The target is an HTH HARE-type domain-containing protein from Alphaproteobacteria.

Target sequence: MTDYMVTGLVKRRAALAGDMKRAQEALSQMARDLETLDAAIKLVAPDLEIEAIAPKFTKPPEDWSRRGEMSRQVLSILRTSTKPLTAREIASRMIVDRGLAATPKLVNLMTRRVSTCLRDRREQGLVRNPDARAGVWMEWEVVR

Starting nanobody, numbered sequentially along the chain: EVQLVESGGGLVQAGGSLRLSCVASGILMEELVIAWYRQPPGNERDWVATIHTTKFNYADSVKGRFTVSRDNAKNTLYLQMNSLEPEDTATYYCWDILKDIWGQGTLVTVSS

Modelled complex:
């Protein structure tokens, strides 16, 4: 039949197969990098529970809003609350909802991440502080 | 100002049951986020369970055997421990996650 069609399809298949091999190699390197990071963490922070560290997802810009899981969980907790909450209260709830061990280190880590999320949502006008408290005891609520 | 006091520990045979109590003062138990921890002799503290409002989460090693409950009228958190095994031997602590305050602990010894 047409040699041009077959030649074009063969070239595209070869290119896609090459791209797939590169992606597989990149995935393998990421796995090795994680093993190296885990070993380094064990050396400098031997009491840190690596299994309790939630993955931090980095996504393509166009997919970011569909992967805003943390922001949705934070806002959902605030919307369903009958009172303003601190970042530590929100973080503790998220740890329980994810079925993770509530260790002091994980609670502190998640509190910092929730605080960053809340400050960003405040800049967007989605949440506010009803009281002038500071630090981790600062309370947050949804803007209605 | 906030204090947590554990009680109810003791010696029990393998297969037996105990109920531990954690009494809070200076704060309402309903407002607390509390975890149970245990420290086996010569080892580090291990997470057992967490209570946040009405949600409970348990370590895999105790699921189905241990149950946490709360009595707000008595300002008390309970840990019901069933089907106890020698590896459950530890000092048990309650931890106020929000205030970062620990109780002094209660010893549980499970003999074979």
């Amino acid at each position: 039949m047409t040699d041009y069609m077959v030649t074009g399809l063969v070239k595209r298949r070869a290119a896609l197969a090459g791209d797939m091999k590169r992606a597989q190699e990149a995935l393998s390197q990421m796995a090795r990098d994680l093993e190296t990071l885990d070993a380094a963490i064990k050396l400098v922070a031997p009491d840190l529970e690596i299994e309790a560290i939630a993955p931090k997802f980095t996504k393509p810009p166009e997919d970011w809003s569909r992967r805003g899981e943390m922001s949705r969980q934070v806002l959902s907790i605030l919307r369903t609350s009958t009172k303003p909450l601190t970042a530590r209260e929100i973080a503790s709830r998220m740890i329980v909802d994810r079925g993770l061990a509530a260790t002091p280190k994980l609670v502190n880590l998640m509190t910092r991440r929730v605080s960053t999320c809340l400050r960003d949502r405040r800049e967007q006008g989605l949440v506010r502080n009803p009281d002038a408290r500071a630090g981790v005891w600062m309370e947050w609520e949804v803007v209605r | 100002e906030v204090q947590l006091v554990e009680s109810g520990g003791g010696l029990v045979q393998a297969g037996g049951s105990l109920r531990l109590s954690c009494v809070a003062s200076g704060i309402l138990m309903e407002e607390l986020v509390i975890a149970w921890y245990r420290q086996p002799p010569g080892n580090e503290r291990d997470w057992v369970a967490t209570i946040h409002t009405t949600k409970f989460n348990y370590a895999d090693s105790v699921k189905g055997r241990f149950t946490v409950s709360r009595d707000n009228a008595k300002n008390t958190l309970y840990l019901q421990m069933n089907s106890l095994e020698p590896e459950d031997t530890a000092t048990y602590y309650c931890w106020d996650i929000l205030k970062d305050i620990w109780g002094q602990g209660t010893l549980v010894t499970v003999s074979s």

All structures and binding outcomes described here are computed predictions, and none comes from an experiment.

## Trial 1: position 98

The binder receives alanine in place of Leu98, a CDR3 residue that rests against target Glu89. This replacement probably improves binding greatly, and the variant becomes the parent sequence, the best design so far. Ala98 still touches Glu89, while binder Glu31 gains a salt bridge to target Lys83 and binder Val33 meets target Ser92 and Arg93. The smaller side chain may let CDR1 settle against the target.

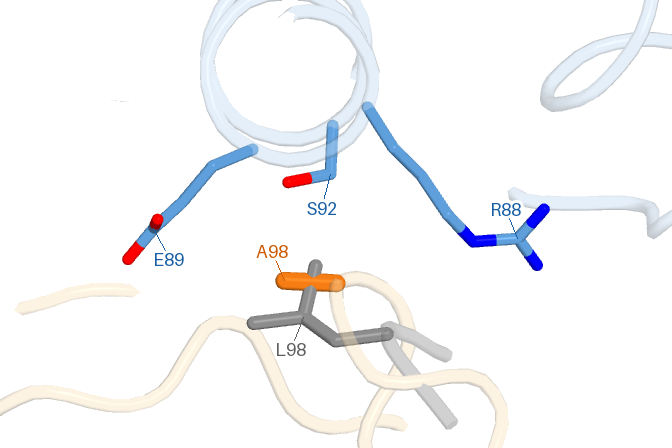
Alanine (orange) in place of Leu98 (gray), with target Arg88, Glu89 and Ser92 (blue). Throughout, dashed lines are the polar contacts of just the one model drawn; the text goes by what most predictions agree on, which may be fewer bonds.

## Trial 2: position 33

Leucine is tried in place of Val33, the CDR1 residue lying against target Ser92 and Arg93. With leucine present, predicted binding is much weaker than for the parent sequence, which is retained. Leu33 additionally reaches target Val96, and CDR3 gains contacts, but binder Lys55 and Asn57 lose their hold on Val96. The longer side chain may displace CDR2.

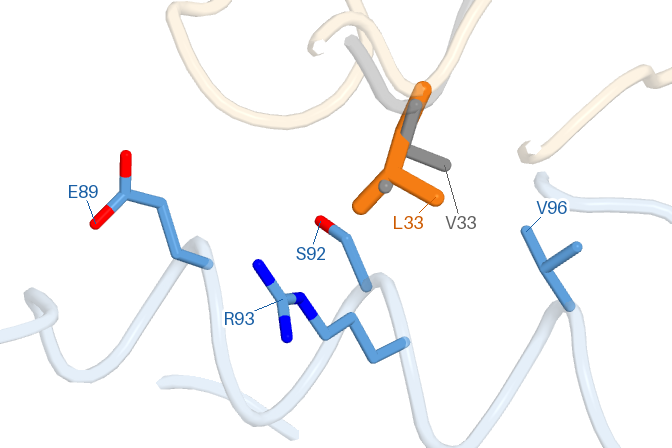
Leucine in place of Val33, with target Glu89, Ser92, Arg93 and Val96.

## Trial 3: positions 33, 95 and 98

This trial combines glutamate in place of Val33, tyrosine in place of Trp95 and phenylalanine in place of Ala98. The original residues touch target Ser92 and Arg93, Thr103 and Pro104, and Glu89, respectively. Modelling suggests far poorer binding, and the set is discarded. No reliable bound arrangement emerges, so neither new contacts nor individual blame can be assigned.

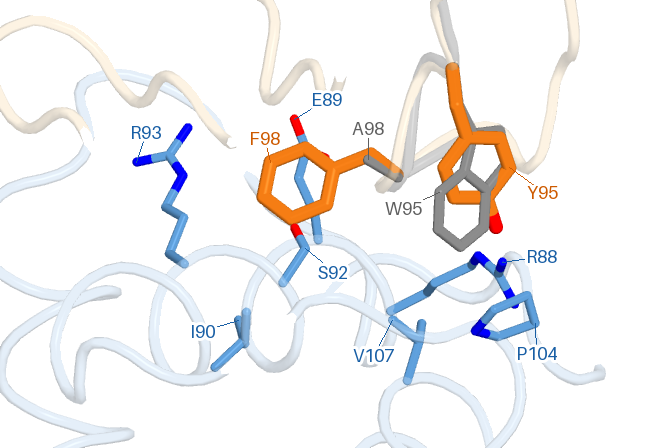
Phenylalanine at 98 and tyrosine at 95, overlaid on the parent pose near target Glu89, Ser92 and Pro104.

## Trial 4: position 52

The replacement is isoleucine in place of His52, which lies against target Arg93 and Val96 from CDR2. As long as isoleucine is included, the binder is expected to fall far short of the parent sequence, so histidine stays. Ile52 touches the same pair, but binder Val33 loses Arg93 and binder Lys55 loses Val96. A branched side chain may fit here less well than a flat ring.

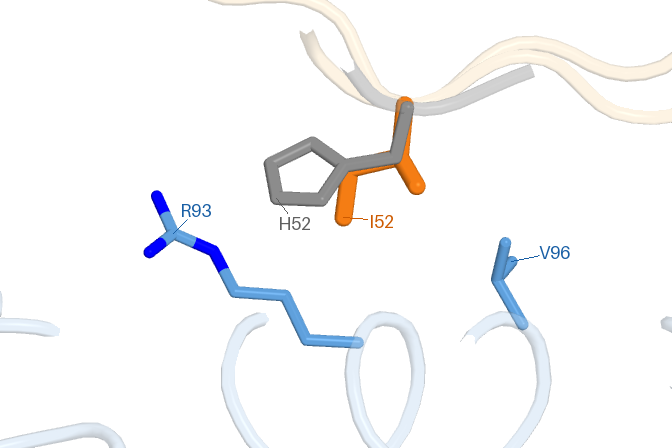
Isoleucine in place of His52, with target Arg93 and Val96.

## Trial 5: position 31

Lysine is introduced in place of Glu31, the CDR1 partner of target Lys83. This probably impairs binding and is not kept. Lys31 only grazes target Thr82, and binder Lys55 loses both its contact with target Val96 and its salt bridge to Asp97. The charge reversal removes an attraction to Lys83 and likely adds repulsion.

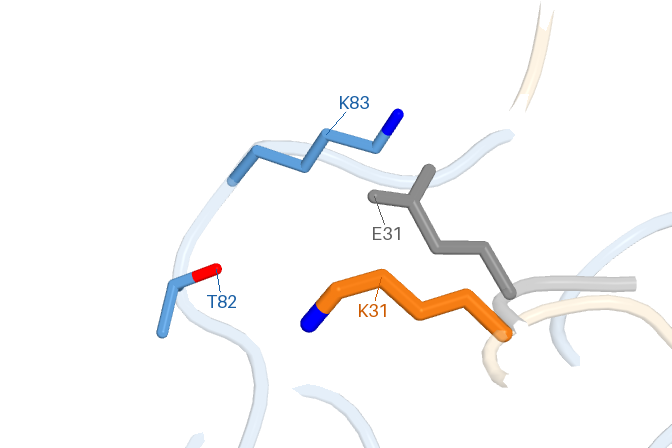
Lysine in place of Glu31, with target Thr82 and Lys83.

## Trial 6: position 55

The binder receives glycine in place of Lys55, a CDR2 residue that touches target Val96 and pairs with Asp97. With glycine present, computed binding is much weaker, and the parent sequence stands. Gly55 makes no lasting contact, and binder Val33 loses target Arg93. A new salt bridge from binder Lys99 to target Glu89 apparently cannot offset the loss of lysine's long chain and charge at 55.

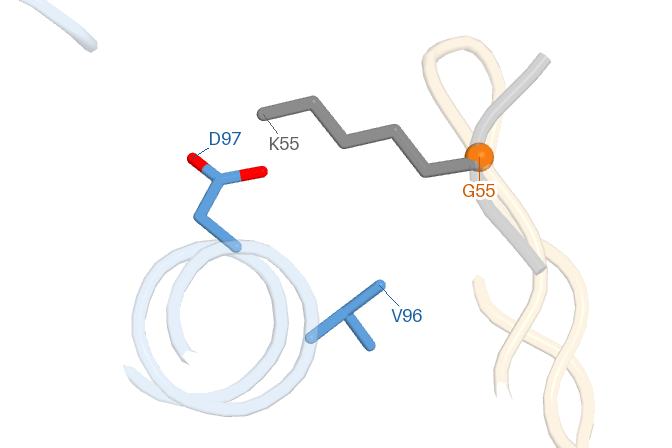
Glycine in place of Lys55, with target Val96 and Asp97.

## Trial 7: positions 50, 95 and 97

Here valine goes in place of Thr50, valine in place of Trp95 and serine in place of Ile97. Thr50 touches target Val96, and Trp95 covers Thr103 and Pro104. Ile97 meets target Ser92 and Val107 and makes a backbone hydrogen bond with Arg88. The calculations suggest far poorer binding, and all three are dropped. The variant cannot be placed on the target with confidence. Lost hydrophobic bulk in CDR3 is a plausible cause, although no replacement is isolated.

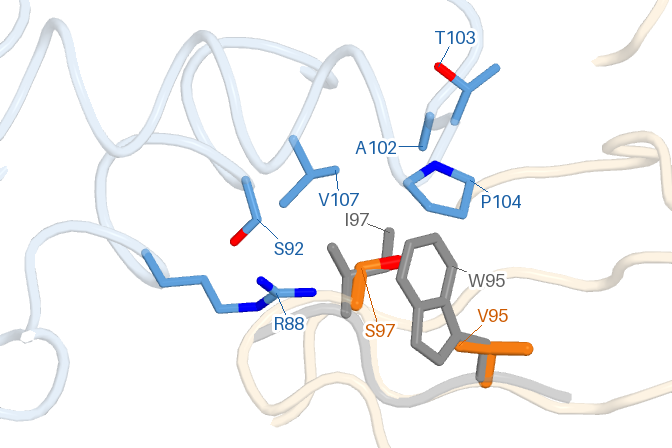
Serine at 97 and valine at 95, overlaid on the parent pose near target Ser92, Pro104 and Val107.

## Trial 8: position 99

Arginine is tried in place of Lys99, a CDR3 residue that just brushes target Trp137. With arginine included, the binder is predicted to outbind the parent sequence, and it takes over that role. Arg99 forms a salt bridge with target Glu89. Lysine makes this pairing in some variants, but arginine's longer reach and broad guanidinium group probably make it easier to sustain.

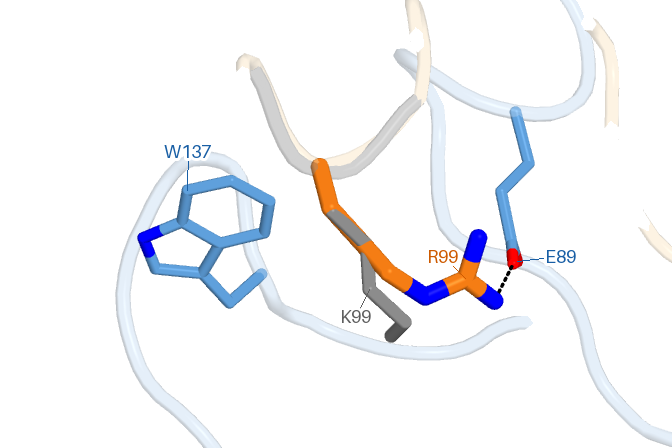
Arginine in place of Lys99, with the earlier binder overlaid on the new pose beside target Glu89 and Trp137.

## Trial 9: positions 28, 52 and 97

The replacements are proline in place of Leu28, phenylalanine in place of His52 and leucine in place of Ile97. Leu28, in CDR1, has no persistent target contact. His52 touches target Arg93 and Val96, and Ile97 engages Arg88, Ser92 and Val107. Together they probably improve binding, and all three enter the parent sequence.

Pro28 stays clear of the target, and Phe52 keeps histidine's partners. Leu97 retains the old contacts and adds target Ala102, which binder Trp95 now also touches. Binder Ala98 gains a backbone hydrogen bond with target Ser92. Closer hydrophobic packing may explain the gain, but no single replacement can be credited.

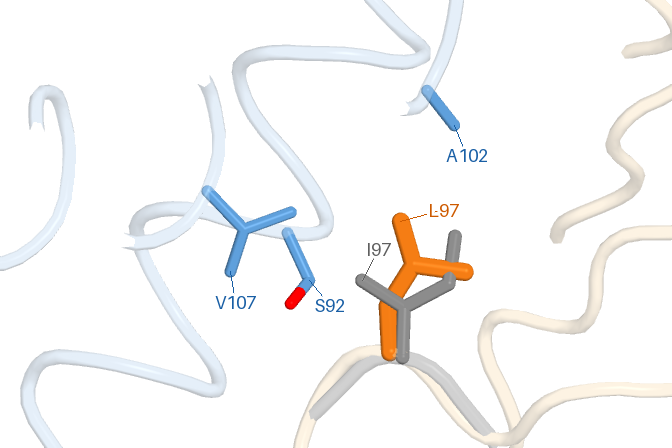
Leucine in place of Ile97, with the earlier binder overlaid on the new pose beside target Ser92, Ala102 and Val107.

## Trial 10: position 52

Isoleucine is introduced in place of Phe52, which rests on target Arg93 and Val96. With this replacement, modelled binding is much weaker than for the parent sequence, so phenylalanine stays. Ile52 keeps both contacts, while the binder's framework residue Trp47 loses target Ala102. Isoleucine has now fared worse than two different rings, suggesting that shape matters here more than hydrophobicity alone.

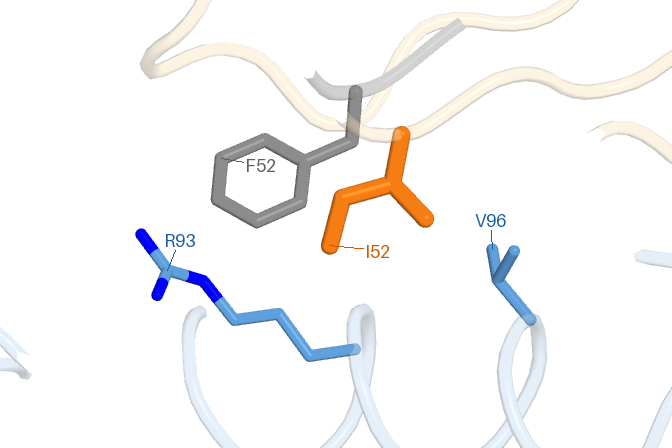
Isoleucine in place of Phe52, with target Arg93 and Val96.

## Trial 11: positions 31, 50 and 97

This trial combines leucine in place of Glu31, isoleucine in place of Thr50 and phenylalanine in place of Leu97. Glu31 pairs with target Lys83, Thr50 touches Val96 and Ala102, and Leu97 engages Arg88, Ser92, Ala102 and Val107. Modelling suggests far poorer binding, and none is kept.

Leu31 forfeits the salt bridge and only skims target Arg93, while Ile50 keeps threonine's partners. Phe97 additionally reaches target Ile95 and Thr103, but binder Trp95 loses Ala102 and Thr103, and binder Ala98 loses its bond to Ser92. Both the missing charge and crowding in CDR3 may contribute.

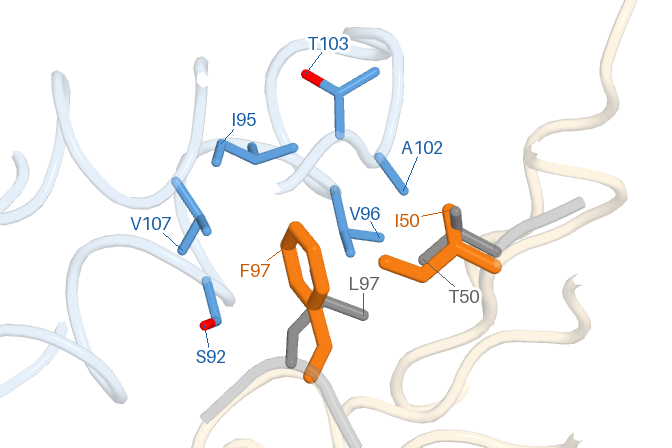
Phenylalanine at 97 and isoleucine at 50, with target Ser92, Ile95, Val96, Ala102, Thr103 and Val107.

## Trial 12: position 100

The binder receives asparagine in place of Asp100, a CDR3 residue that lies against target Arg88 and forms a salt bridge with it. With asparagine included, the binder is expected to track the parent sequence closely, and aspartate is retained. Asn100 still touches Arg88 without the charge pairing, so that salt bridge appears to contribute little.

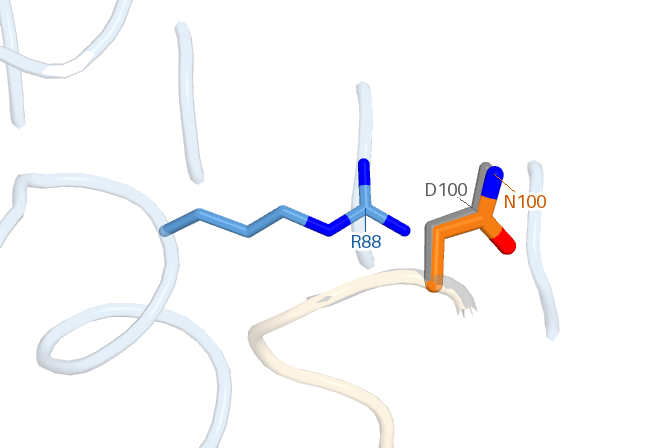
Asparagine in place of Asp100, with target Arg88.

## Trial 13: positions 52, 55 and 57

CDR2 receives histidine in place of Phe52, tyrosine in place of Lys55 and glutamine in place of Asn57. Phe52 touches target Arg93 and Val96, and Lys55 touches Val96 and Asp97. Asn57 hydrogen-bonds to the Val96 backbone and rests on target Gly99. The combination probably impairs binding severely and is discarded.

His52 leaves Arg93 and hydrogen-bonds to Asp97, while Tyr55 and Gln57 bond to the backbones of Val96 and Gly99, respectively. Binder Val33 shifts from Arg93 to Val96, Glu31 loses target Lys83 and Trp47 loses target Ala102. The new hydrogen bonds seem to come at the expense of the wider fit.

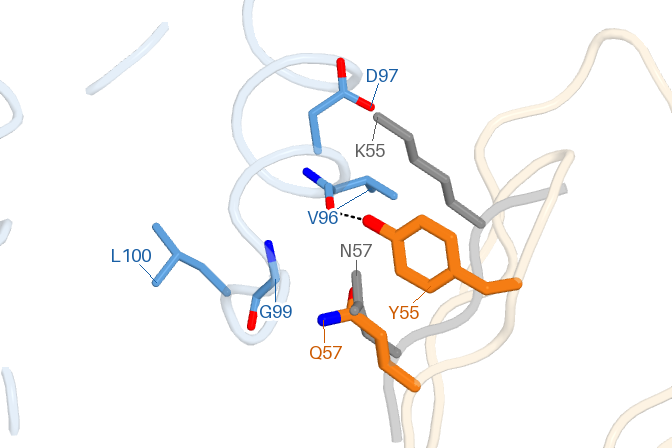
Glutamine at 57 and tyrosine at 55, with target Val96, Asp97, Gly99 and Leu100.

## Trial 14: position 98

Phenylalanine is tried in place of Ala98, which touches target Glu89 and makes a backbone hydrogen bond with Ser92. With phenylalanine present, predicted binding is much weaker, and alanine stays. Phe98 lies against both residues, and its backbone bonds to target Arg88 instead. Binder Arg99 loses its salt bridge to Glu89, and Val33 loses target Arg93. As with the original leucine, the side chain is probably too bulky.

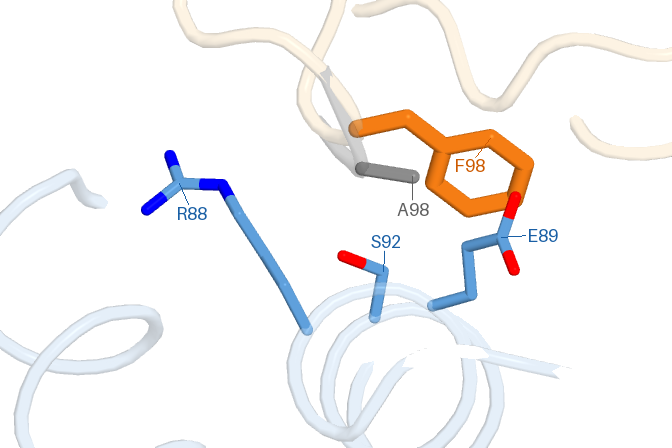
Phenylalanine in place of Ala98, with target Arg88, Glu89 and Ser92.

## Trial 15: position 98

The replacement is proline in place of Ala98, again beside target Glu89 and Ser92. Modelling suggests essentially unchanged binding, and the parent sequence is retained. Pro98 shows the same contacts as Phe98, and binder Val33 again loses target Arg93, but the Arg99 salt bridge survives. Proline is presumably compact enough to leave that pairing undisturbed.

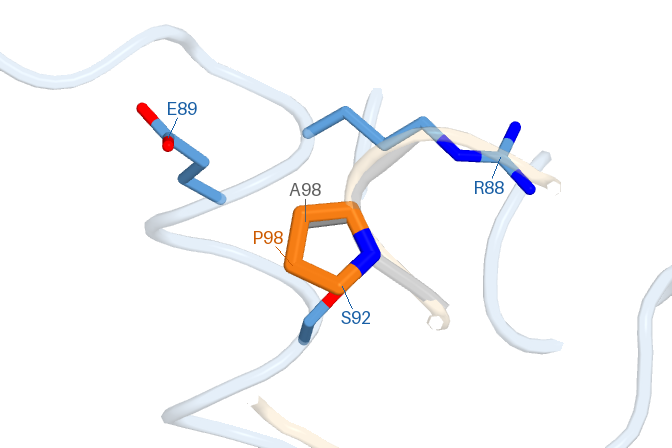
Proline in place of Ala98, with target Arg88, Glu89 and Ser92.

## Final design and target preferences

The best design comes from trial 9 and carries Pro28, Phe52, Leu97, Ala98 and Arg99. It has a confidently modelled interface and is predicted to bind far better than the starting nanobody.

Final sequence: EVQLVESGGGLVQAGGSLRLSCVASGIPMEELVIAWYRQPPGNERDWVATIFTTKFNYADSVKGRFTVSRDNAKNTLYLQMNSLEPEDTATYYCWDLARDIWGQGTLVTVSS

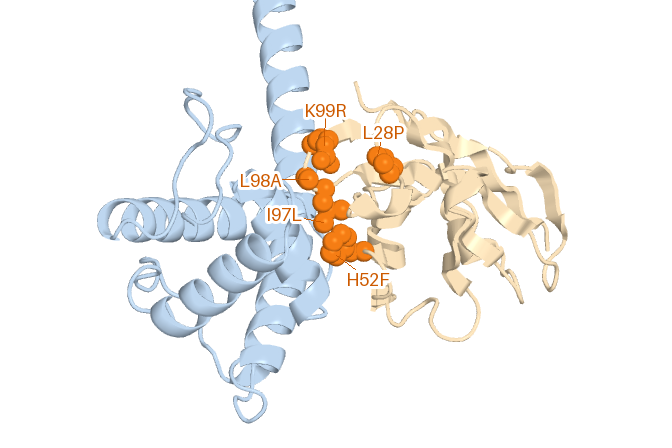
The final complex, with the target in pale blue, the binder in pale orange and the changed side chains as orange spheres.

The predictions favor a binder that fits closely along the target helix spanning Arg88 to Asp97 and over the following loop. Against the helix, they favor a compact residue at binder position 98 (alanine or proline), valine over leucine at 33, a flat ring at 52 and lysine's long side chain at 55. Glutamate at 31 and arginine at 99 complement target Lys83 and Glu89, whereas the charge at 100 appears dispensable.

Binder Trp95 and Leu97 cover the region of target Ala102 and Val107, supported by Tyr37, Trp47, Thr50 and Asn57 along the loop and helix end, although none of these is tested alone. The predictions disfavor bulk at 98, isoleucine at 52, a positive charge at 31, removal of the side chain at 55, and new contacts gained by displacing neighboring residues.